A minibinder for a helical surface of serine acetyltransferase

A surface that mixes hydrocarbon with positive charge poses a chemical problem: a binder must cover the nonpolar groups while leaving the charged ones with water or a polar partner. This site on serine acetyltransferase from Flavobacteriaceae is such a surface, with helices that set leucine, isoleucine and phenylalanine among lysine and arginine. None of the binders described here was made or assayed; their structures and binding effects were all computed.

Target sequence: MTINTFKPIKSKKDLIYYIDKDKKQLNIHSRSFFSELFFPNNILKFQITLRKLEYYHNNERNFIRLIKKTLVLFKYRRLSEKLSFSIPVNTVGPGLSIAHYGPIIINTKTKIGANCRIHVGVNIGEVNGLAPVIGDNCYIGPGAKIFGNIKIGNNVKIGANAVVNKSFNQNNISIAGIPSKIIKNNN

Starting binder sequence: SEFENQLFPDDNALAAMIKAVKEGLAAGSFTDAQINLIKSVLKKNFGYDQEEADALFEFLKELFSQ

The two are predicted to dock like this:
């Protein structure tokens, strides 16, 4: 089943689906209770909290849901600070794989597709009020800087410390460099 | 499970917590039962640890005092 990466989490079924896809992409489907007790996965905790916040953010609000949203927001902010993440609601599709704690900064207008892996030091920014749109199944290497009114295709690998300031609509490519250029066709 | 409770917190538990906060504020003090209820909901239904639940109890008191 394909989920539209720009469709908000509205139902409990949507929330479960996003979390299940995130867990699969993080490769956490076989962790023991003992491992979680002594070596908690704070990245997974952050991603679950992000998805819960998306659920309450996207739904019709009443007083009870506002309180639930506020409590989730508090946890979201504490985890964001602890892990150095600035990853807004509704910017990243299901199957998000955050590789490591450390600064990741994503502009609120960004749209990133399903099953994307994002490394530490990634900055995604707007220029003139417009932010990047990134496709599905992308790898965003450590320290990549992606900004402006640009489109990135599907199955794109973005190299470490790449500066991406123009569109790369072609699928199944690797891009790298300052400024980035196509360095490989992965077909 | 505790994870499932944190994912889909019970509306009745939340309502009971809010009632306990409001009743303690109106009375000018909180019973141990009220404090335990409030912090238990925060921990079991929202996944906070004890330090976070303690801080959030103080926050909730301020929120509902306005």

In the starting model, the binder's first helix and the following loop lay against target Lys12, Leu15, Ile16, Ile19 and Lys52. Its other three helices met the target helix running from Phe63 to Arg78. Each step made one or two swaps in the incumbent, the best design up to that point, and only a variant that scored above the incumbent replaced it.

Step 1. The swap E52M, in helix 4, gave a poorer predicted binder. Binder Glu52 had formed salt bridges with target Lys75 and Arg78, whereas the variant could not be placed reliably. Methionine is long and flexible but uncharged, so the loss of charge pairing was a likely cause.

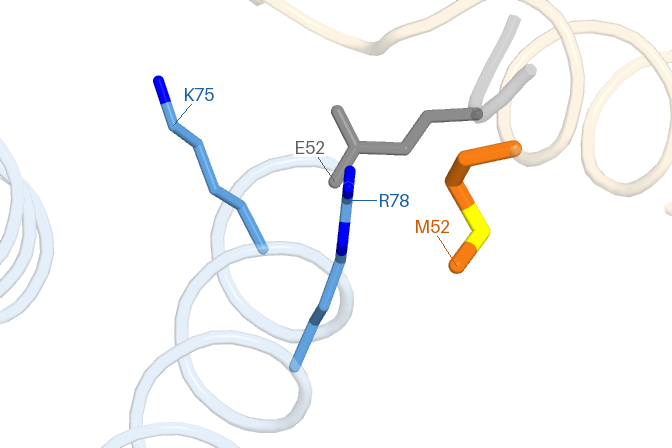
The E52M swap beside target Lys75 and Arg78, with the old side chain in gray, the new one in orange and target residues in blue. Here and below, any dashes link polar atoms that lie close in one sampled model; a bond that most other predictions lack is treated as absent in the text.

Step 2. With Y48F, in the loop before helix 4, the design scored above the incumbent and replaced it. Binder Tyr48 had rested against target Leu71, Phe74 and Lys75 and hydrogen-bonded to the Leu71 backbone. Phenylalanine kept only the packing with Leu71 and Lys75. These contacts did not explain the gain, though the hydrogen bond may not have repaid the cost of taking a hydroxyl out of water.

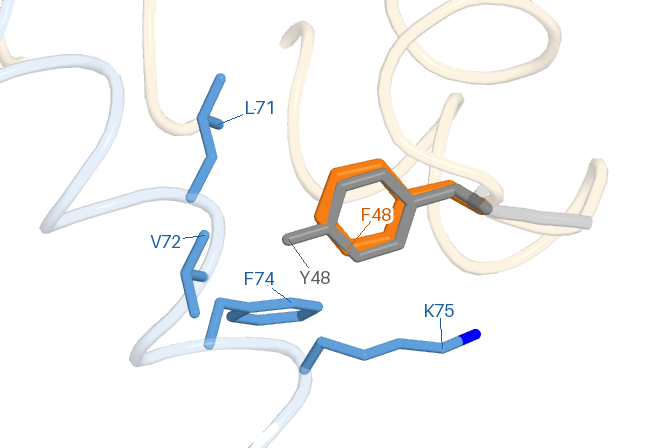
The Y48F swap with target Leu71, Val72, Phe74 and Lys75.

Step 3. F8Y, in the loop after helix 1, scored far below the incumbent. Binder Phe8 had nestled against target Lys12 and Leu15, and no dependable arrangement emerged with tyrosine. The residues differ only by a hydroxyl, which suggested little tolerance for extra length or polarity at the tip of the ring.

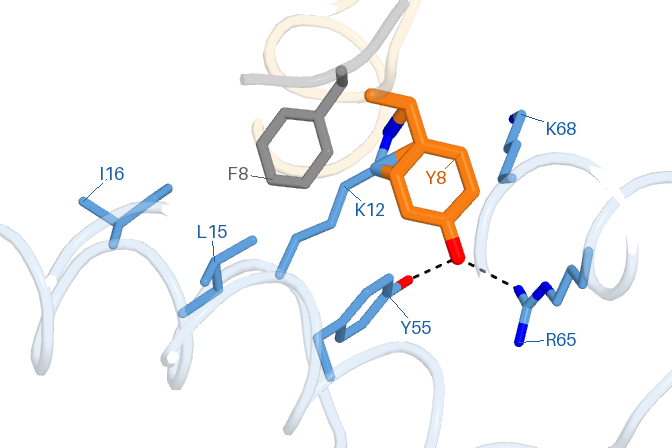
The F8Y swap among target residues including Lys12, Leu15, Ile16 and Tyr55.

Step 4. A poorer predicted binder resulted from N12E, in helix 2. Binder Asn12 had made no persistent contact with the target, and the variant's placement was uncertain, so the contacts offered no explanation. Adding negative charge did not automatically help against this basic surface.

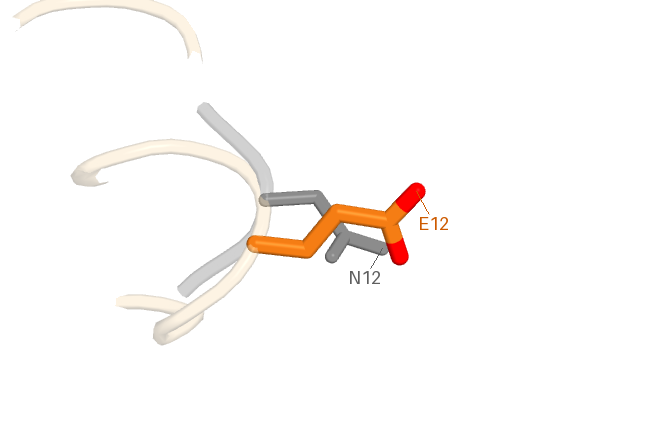
The N12E swap, with no target residue near enough to be drawn.

Step 5. The helix 2 swap I18Q made a far poorer predicted binder. Binder Ile18 had lain against target Ile67, while the glutamine variant had no well-defined position on the target. An amide probably made a poor substitute for branched hydrocarbon beside a side chain that cannot form hydrogen bonds.

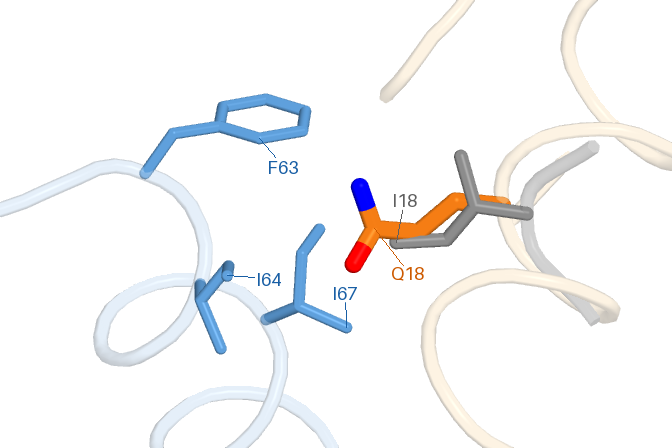
The I18Q swap near target Phe63, Ile64 and Ile67.

Step 6. F64L, near the end of helix 4, put the design far below the incumbent. Binder Phe64 had met the ring of target Phe63, but the leucine variant yielded no trustworthy complex. Because leucine is also nonpolar, the result suggested that the reach or flat face of the aromatic ring mattered.

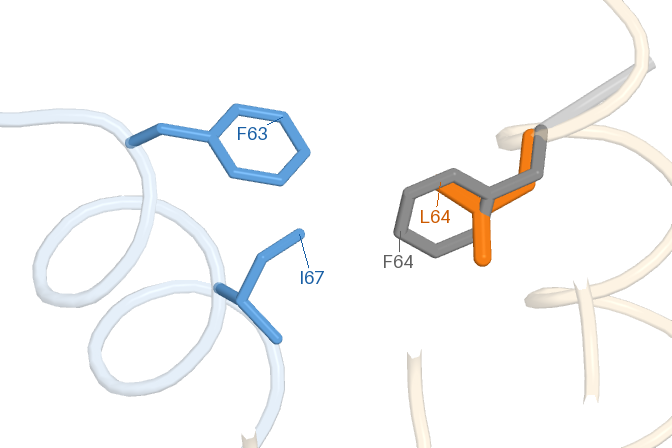
The F64L variant laid onto the earlier design's pose, with target Phe63 and Ile67.

Step 7. Two helix 2 swaps, L14V and K22R, together gave a better predicted binder, and both were carried forward. Binder Leu14 had touched target Ile64, Ile67 and Lys68, and the shorter valine retained Ile64 and Lys68. Binder Lys22 had lacked a steady partner, while arginine just grazed target Phe63. Either change might have improved the fit, but neither was tried alone, so the credit could not be assigned.

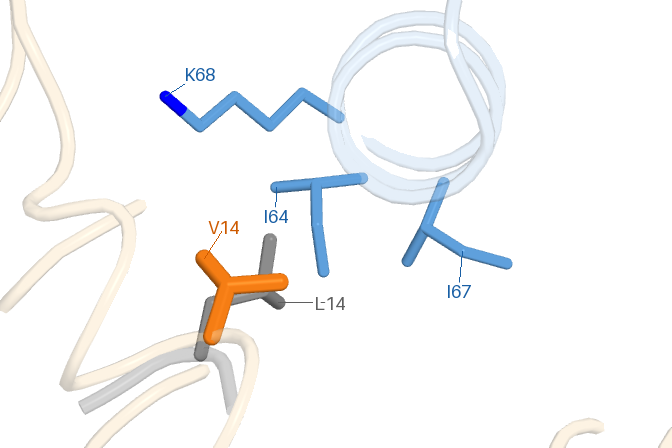
The L14V swap with target Ile64, Ile67 and Lys68.

Step 8. The loop swap F8Q scored far below the new incumbent. Binder Phe8 had covered target Lys12, Leu15 and Ile16, whereas glutamine only brushed Lys12. A new contact between binder Phe46 and target Val72 did not compensate. Uncovering the nonpolar patch beneath the ring was the probable cost.

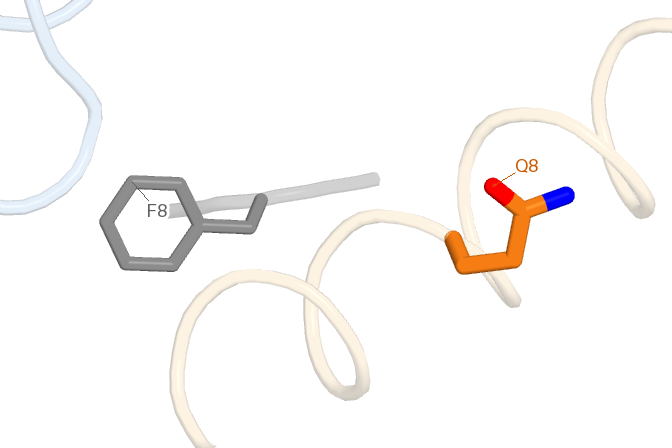
The F8Q swap with the old binder laid onto the new pose and no target residue close enough to be drawn.

Step 9. At the same position, F8D produced a much poorer predicted binder. The ring's contacts with target Lys12, Leu15 and Ile16 gave way to a complex too uncertain to interpret. Aspartate can pair with lysine, but its short, charged side chain was presumably ill suited to the neighboring leucine and isoleucine.

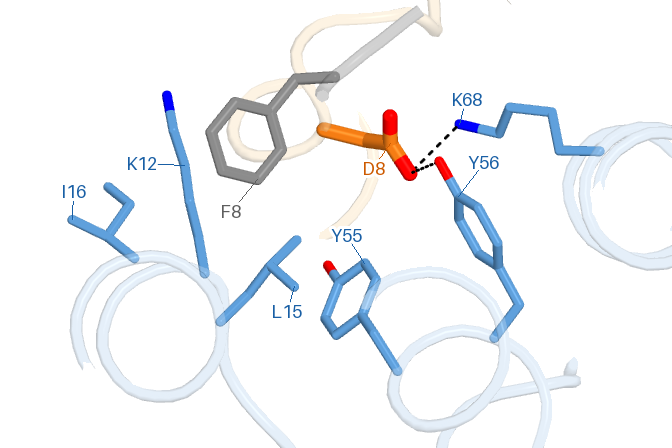
The F8D swap among target residues including Lys12, Leu15, Ile16 and Lys68.

Step 10. E52M, now made in the updated incumbent, again scored below it. This time the contacts could be read: binder Met52 still leaned on target Arg78, but the salt bridges to target Lys75 and Arg78 were gone. So was the hydrogen bond between the backbone of binder Gly47 and target Lys75. As in step 1, the carboxylate appeared to supply something that packing could not.

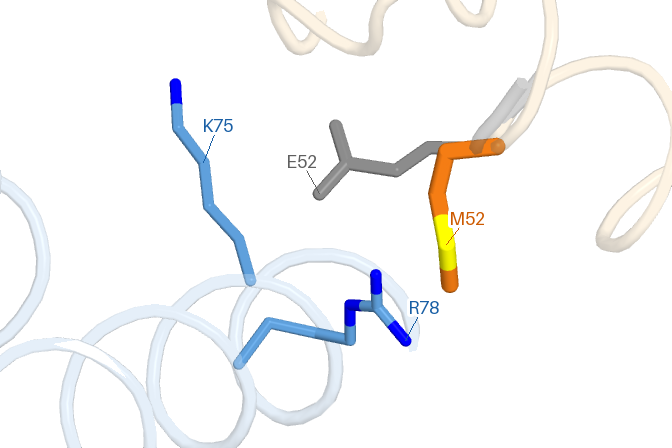
The E52M swap with target Lys75 and Arg78.

Step 11. Combining F8Q in the first loop with F64W in helix 4 gave a far poorer predicted binder. Binder Phe8 had engaged target Lys12, Leu15 and Ile16, and binder Phe64 had engaged target Phe63; the variant could not be positioned with confidence. F8Q alone had already caused a large drop, so the effect of the tryptophan remained unknown.

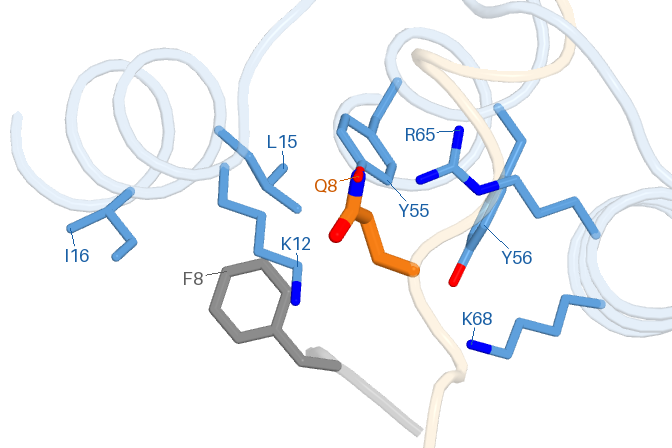
The F8Q swap, with the variant laid onto the earlier design's pose, near target residues including Lys12, Leu15 and Ile16.

Step 12. After P9Q, also in the first loop, the design scored far below the incumbent. The backbone of binder Pro9 had hydrogen-bonded to target Lys68, but glutamine held no lasting contact. Binder Phe8 lost target Lys12 and Leu15, binder Leu7 moved from target Ile19 to Leu15, and binder Phe3 picked up target Ile16 and Ile19. Proline restricts the backbone, and it may have held the loop in a shape that presented its neighbors well.

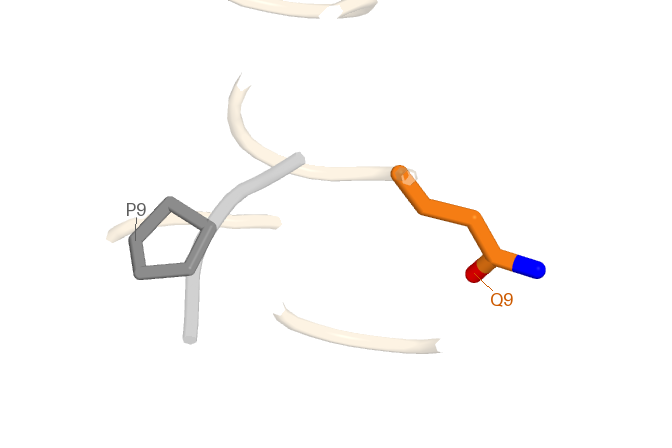
The P9Q swap with the old binder laid onto the new pose and no target residue within drawing range.

Step 13. F8W enlarged the loop's aromatic residue and made a far poorer predicted binder. Tryptophan kept target Lys12 and Leu15 but exchanged Ile16 for Tyr55. Elsewhere, binder Pro9 lost its hydrogen bond to target Lys68, and binder Val14 and Leu56 parted from target Ile64 and Leu71, respectively. The larger ring seemed to fit only by disturbing the rest of the interface.

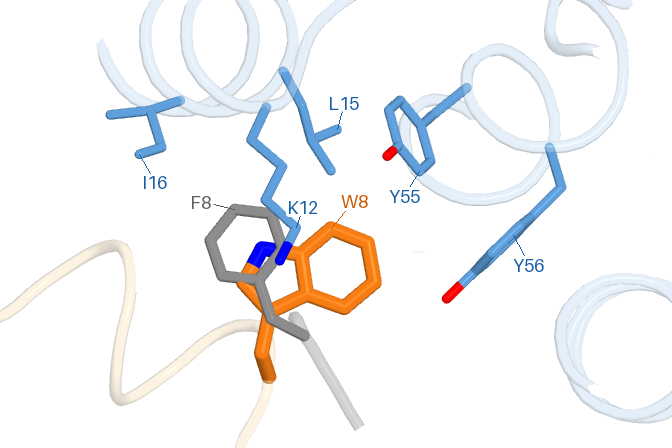
The F8W swap with target Lys12, Leu15, Ile16, Tyr55 and Tyr56.

Step 14. The helix 2 pair D11Q and I18L scored far below the incumbent. Binder Asp11 had formed a salt bridge with target Lys68, and binder Ile18 in this incumbent lay against target Phe63. No reliable binding geometry was found for the variant. The lost charge, the altered branching or both could have been responsible.

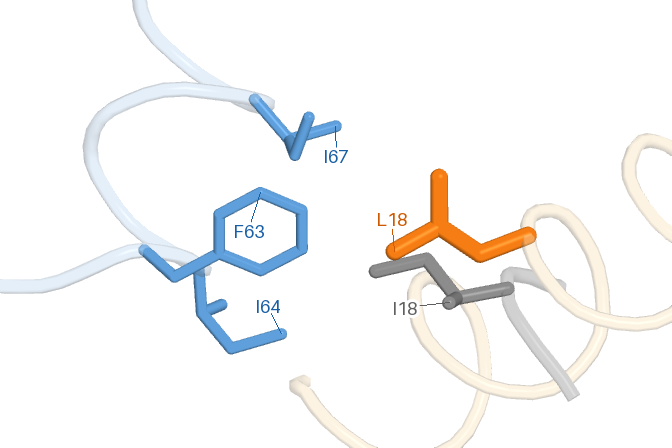
The I18L swap near target Phe63, Ile64 and Ile67.

Step 15. L56G, in helix 4, yielded a better predicted binder, which became the incumbent. Binder Leu56 had pressed against target Leu71 and Phe74, while glycine scarcely reached Phe74, and binder Phe48 also lost its contact with Leu71. In return, binder Glu51 formed a salt bridge with target Arg78, and binder Ala55 and Leu60 met target Phe74 and Leu71, respectively. Glycine usually destabilizes a helix, but removing bulk here may have let the helix settle more favorably on the target.

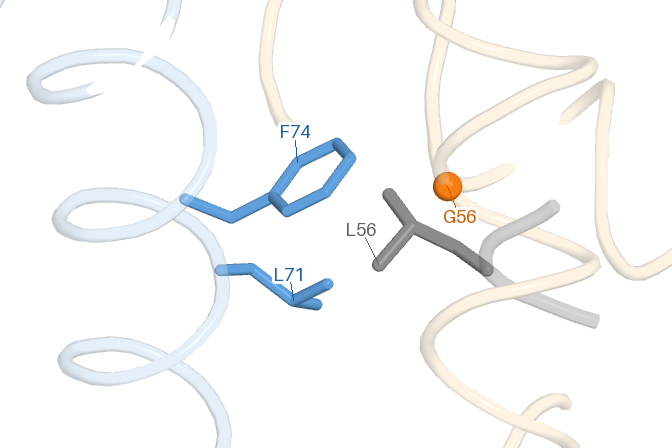
The L56G swap with target Leu71 and Phe74.

Step 16. The helix 1 swap L7M scored about level with the incumbent and was not kept. Methionine touched target Ile19 and Lys52, just as leucine had. Either nonpolar chain, being of similar size, apparently served.

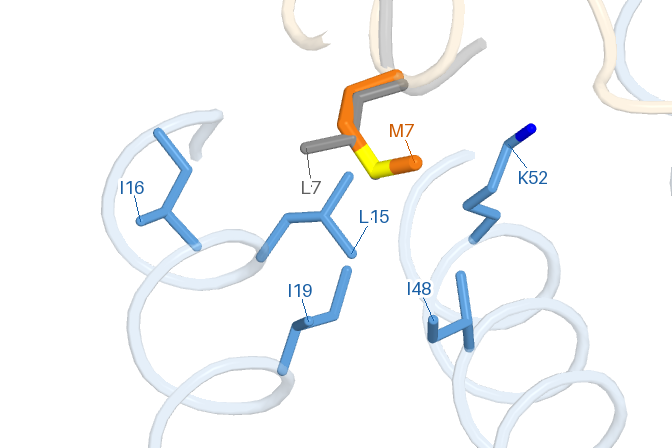
The L7M swap with target Leu15, Ile16, Ile19, Ile48 and Lys52.

Step 17. G56A, in helix 4, left predicted binding essentially unchanged, so glycine stayed. Alanine made fuller contact with target Phe74, and binder Phe48 regained target Leu71, without net benefit. Taken with step 15, this suggested that the position favored a small residue and had no special need for glycine.

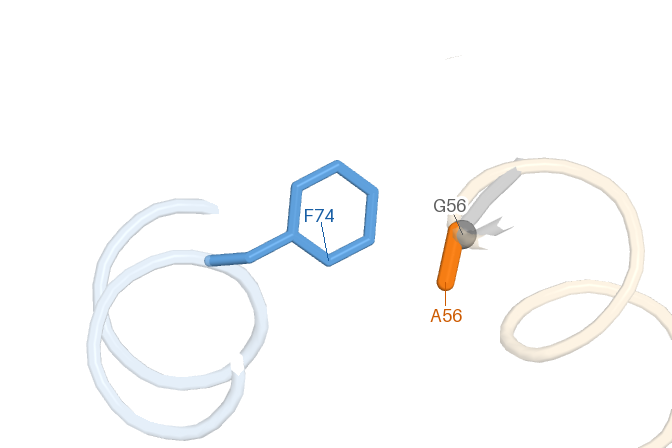
The G56A swap beside target Phe74.

The best design overall was the one from step 15. It carried L14V, K22R, Y48F and L56G, had a confidently modelled interface, and was a far better predicted binder than the start.

Final binder sequence: SEFENQLFPDDNAVAAMIKAVREGLAAGSFTDAQINLIKSVLKKNFGFDQEEADAGFEFLKELFSQ

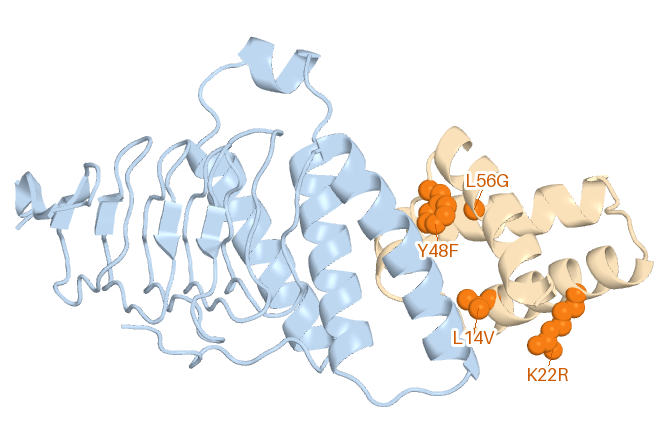
The whole final complex, with the target in pale blue, the binder in pale orange and the side chains that differ from the start as orange spheres.

The predictions favored nonpolar side chains of particular shapes. Binder position 8 called for phenylalanine against target Lys12, Leu15 and Ile16, with proline following it in the loop. Binder Ile18 and Phe64 were preferred at the patch formed by target Phe63 and Ile67. Phenylalanine outranked tyrosine at binder position 48, while position 7 accepted leucine or methionine. Binder Val14 and Arg22 were supported only as a pair.

Along target Leu71 and Phe74, the predictions favored glycine or alanine at binder position 56. In the final model, binder Met17, Leu42, Phe46, Ala55, Phe59 and Leu60 helped cover that surface, although none was varied. Acidic residues suited positions with a basic partner: binder Glu52 paired with target Lys75, and binder Asp11 and Glu51, neither swapped on its own, paired with target Lys68 and Arg78, respectively.

The binder changes to avoid, by these predictions, were polar or larger residues at position 8, glutamine at 9 or 18, leucine at 56 or 64, loss of the charge at 52, and glutamate at 12, a position with no steady partner on the target.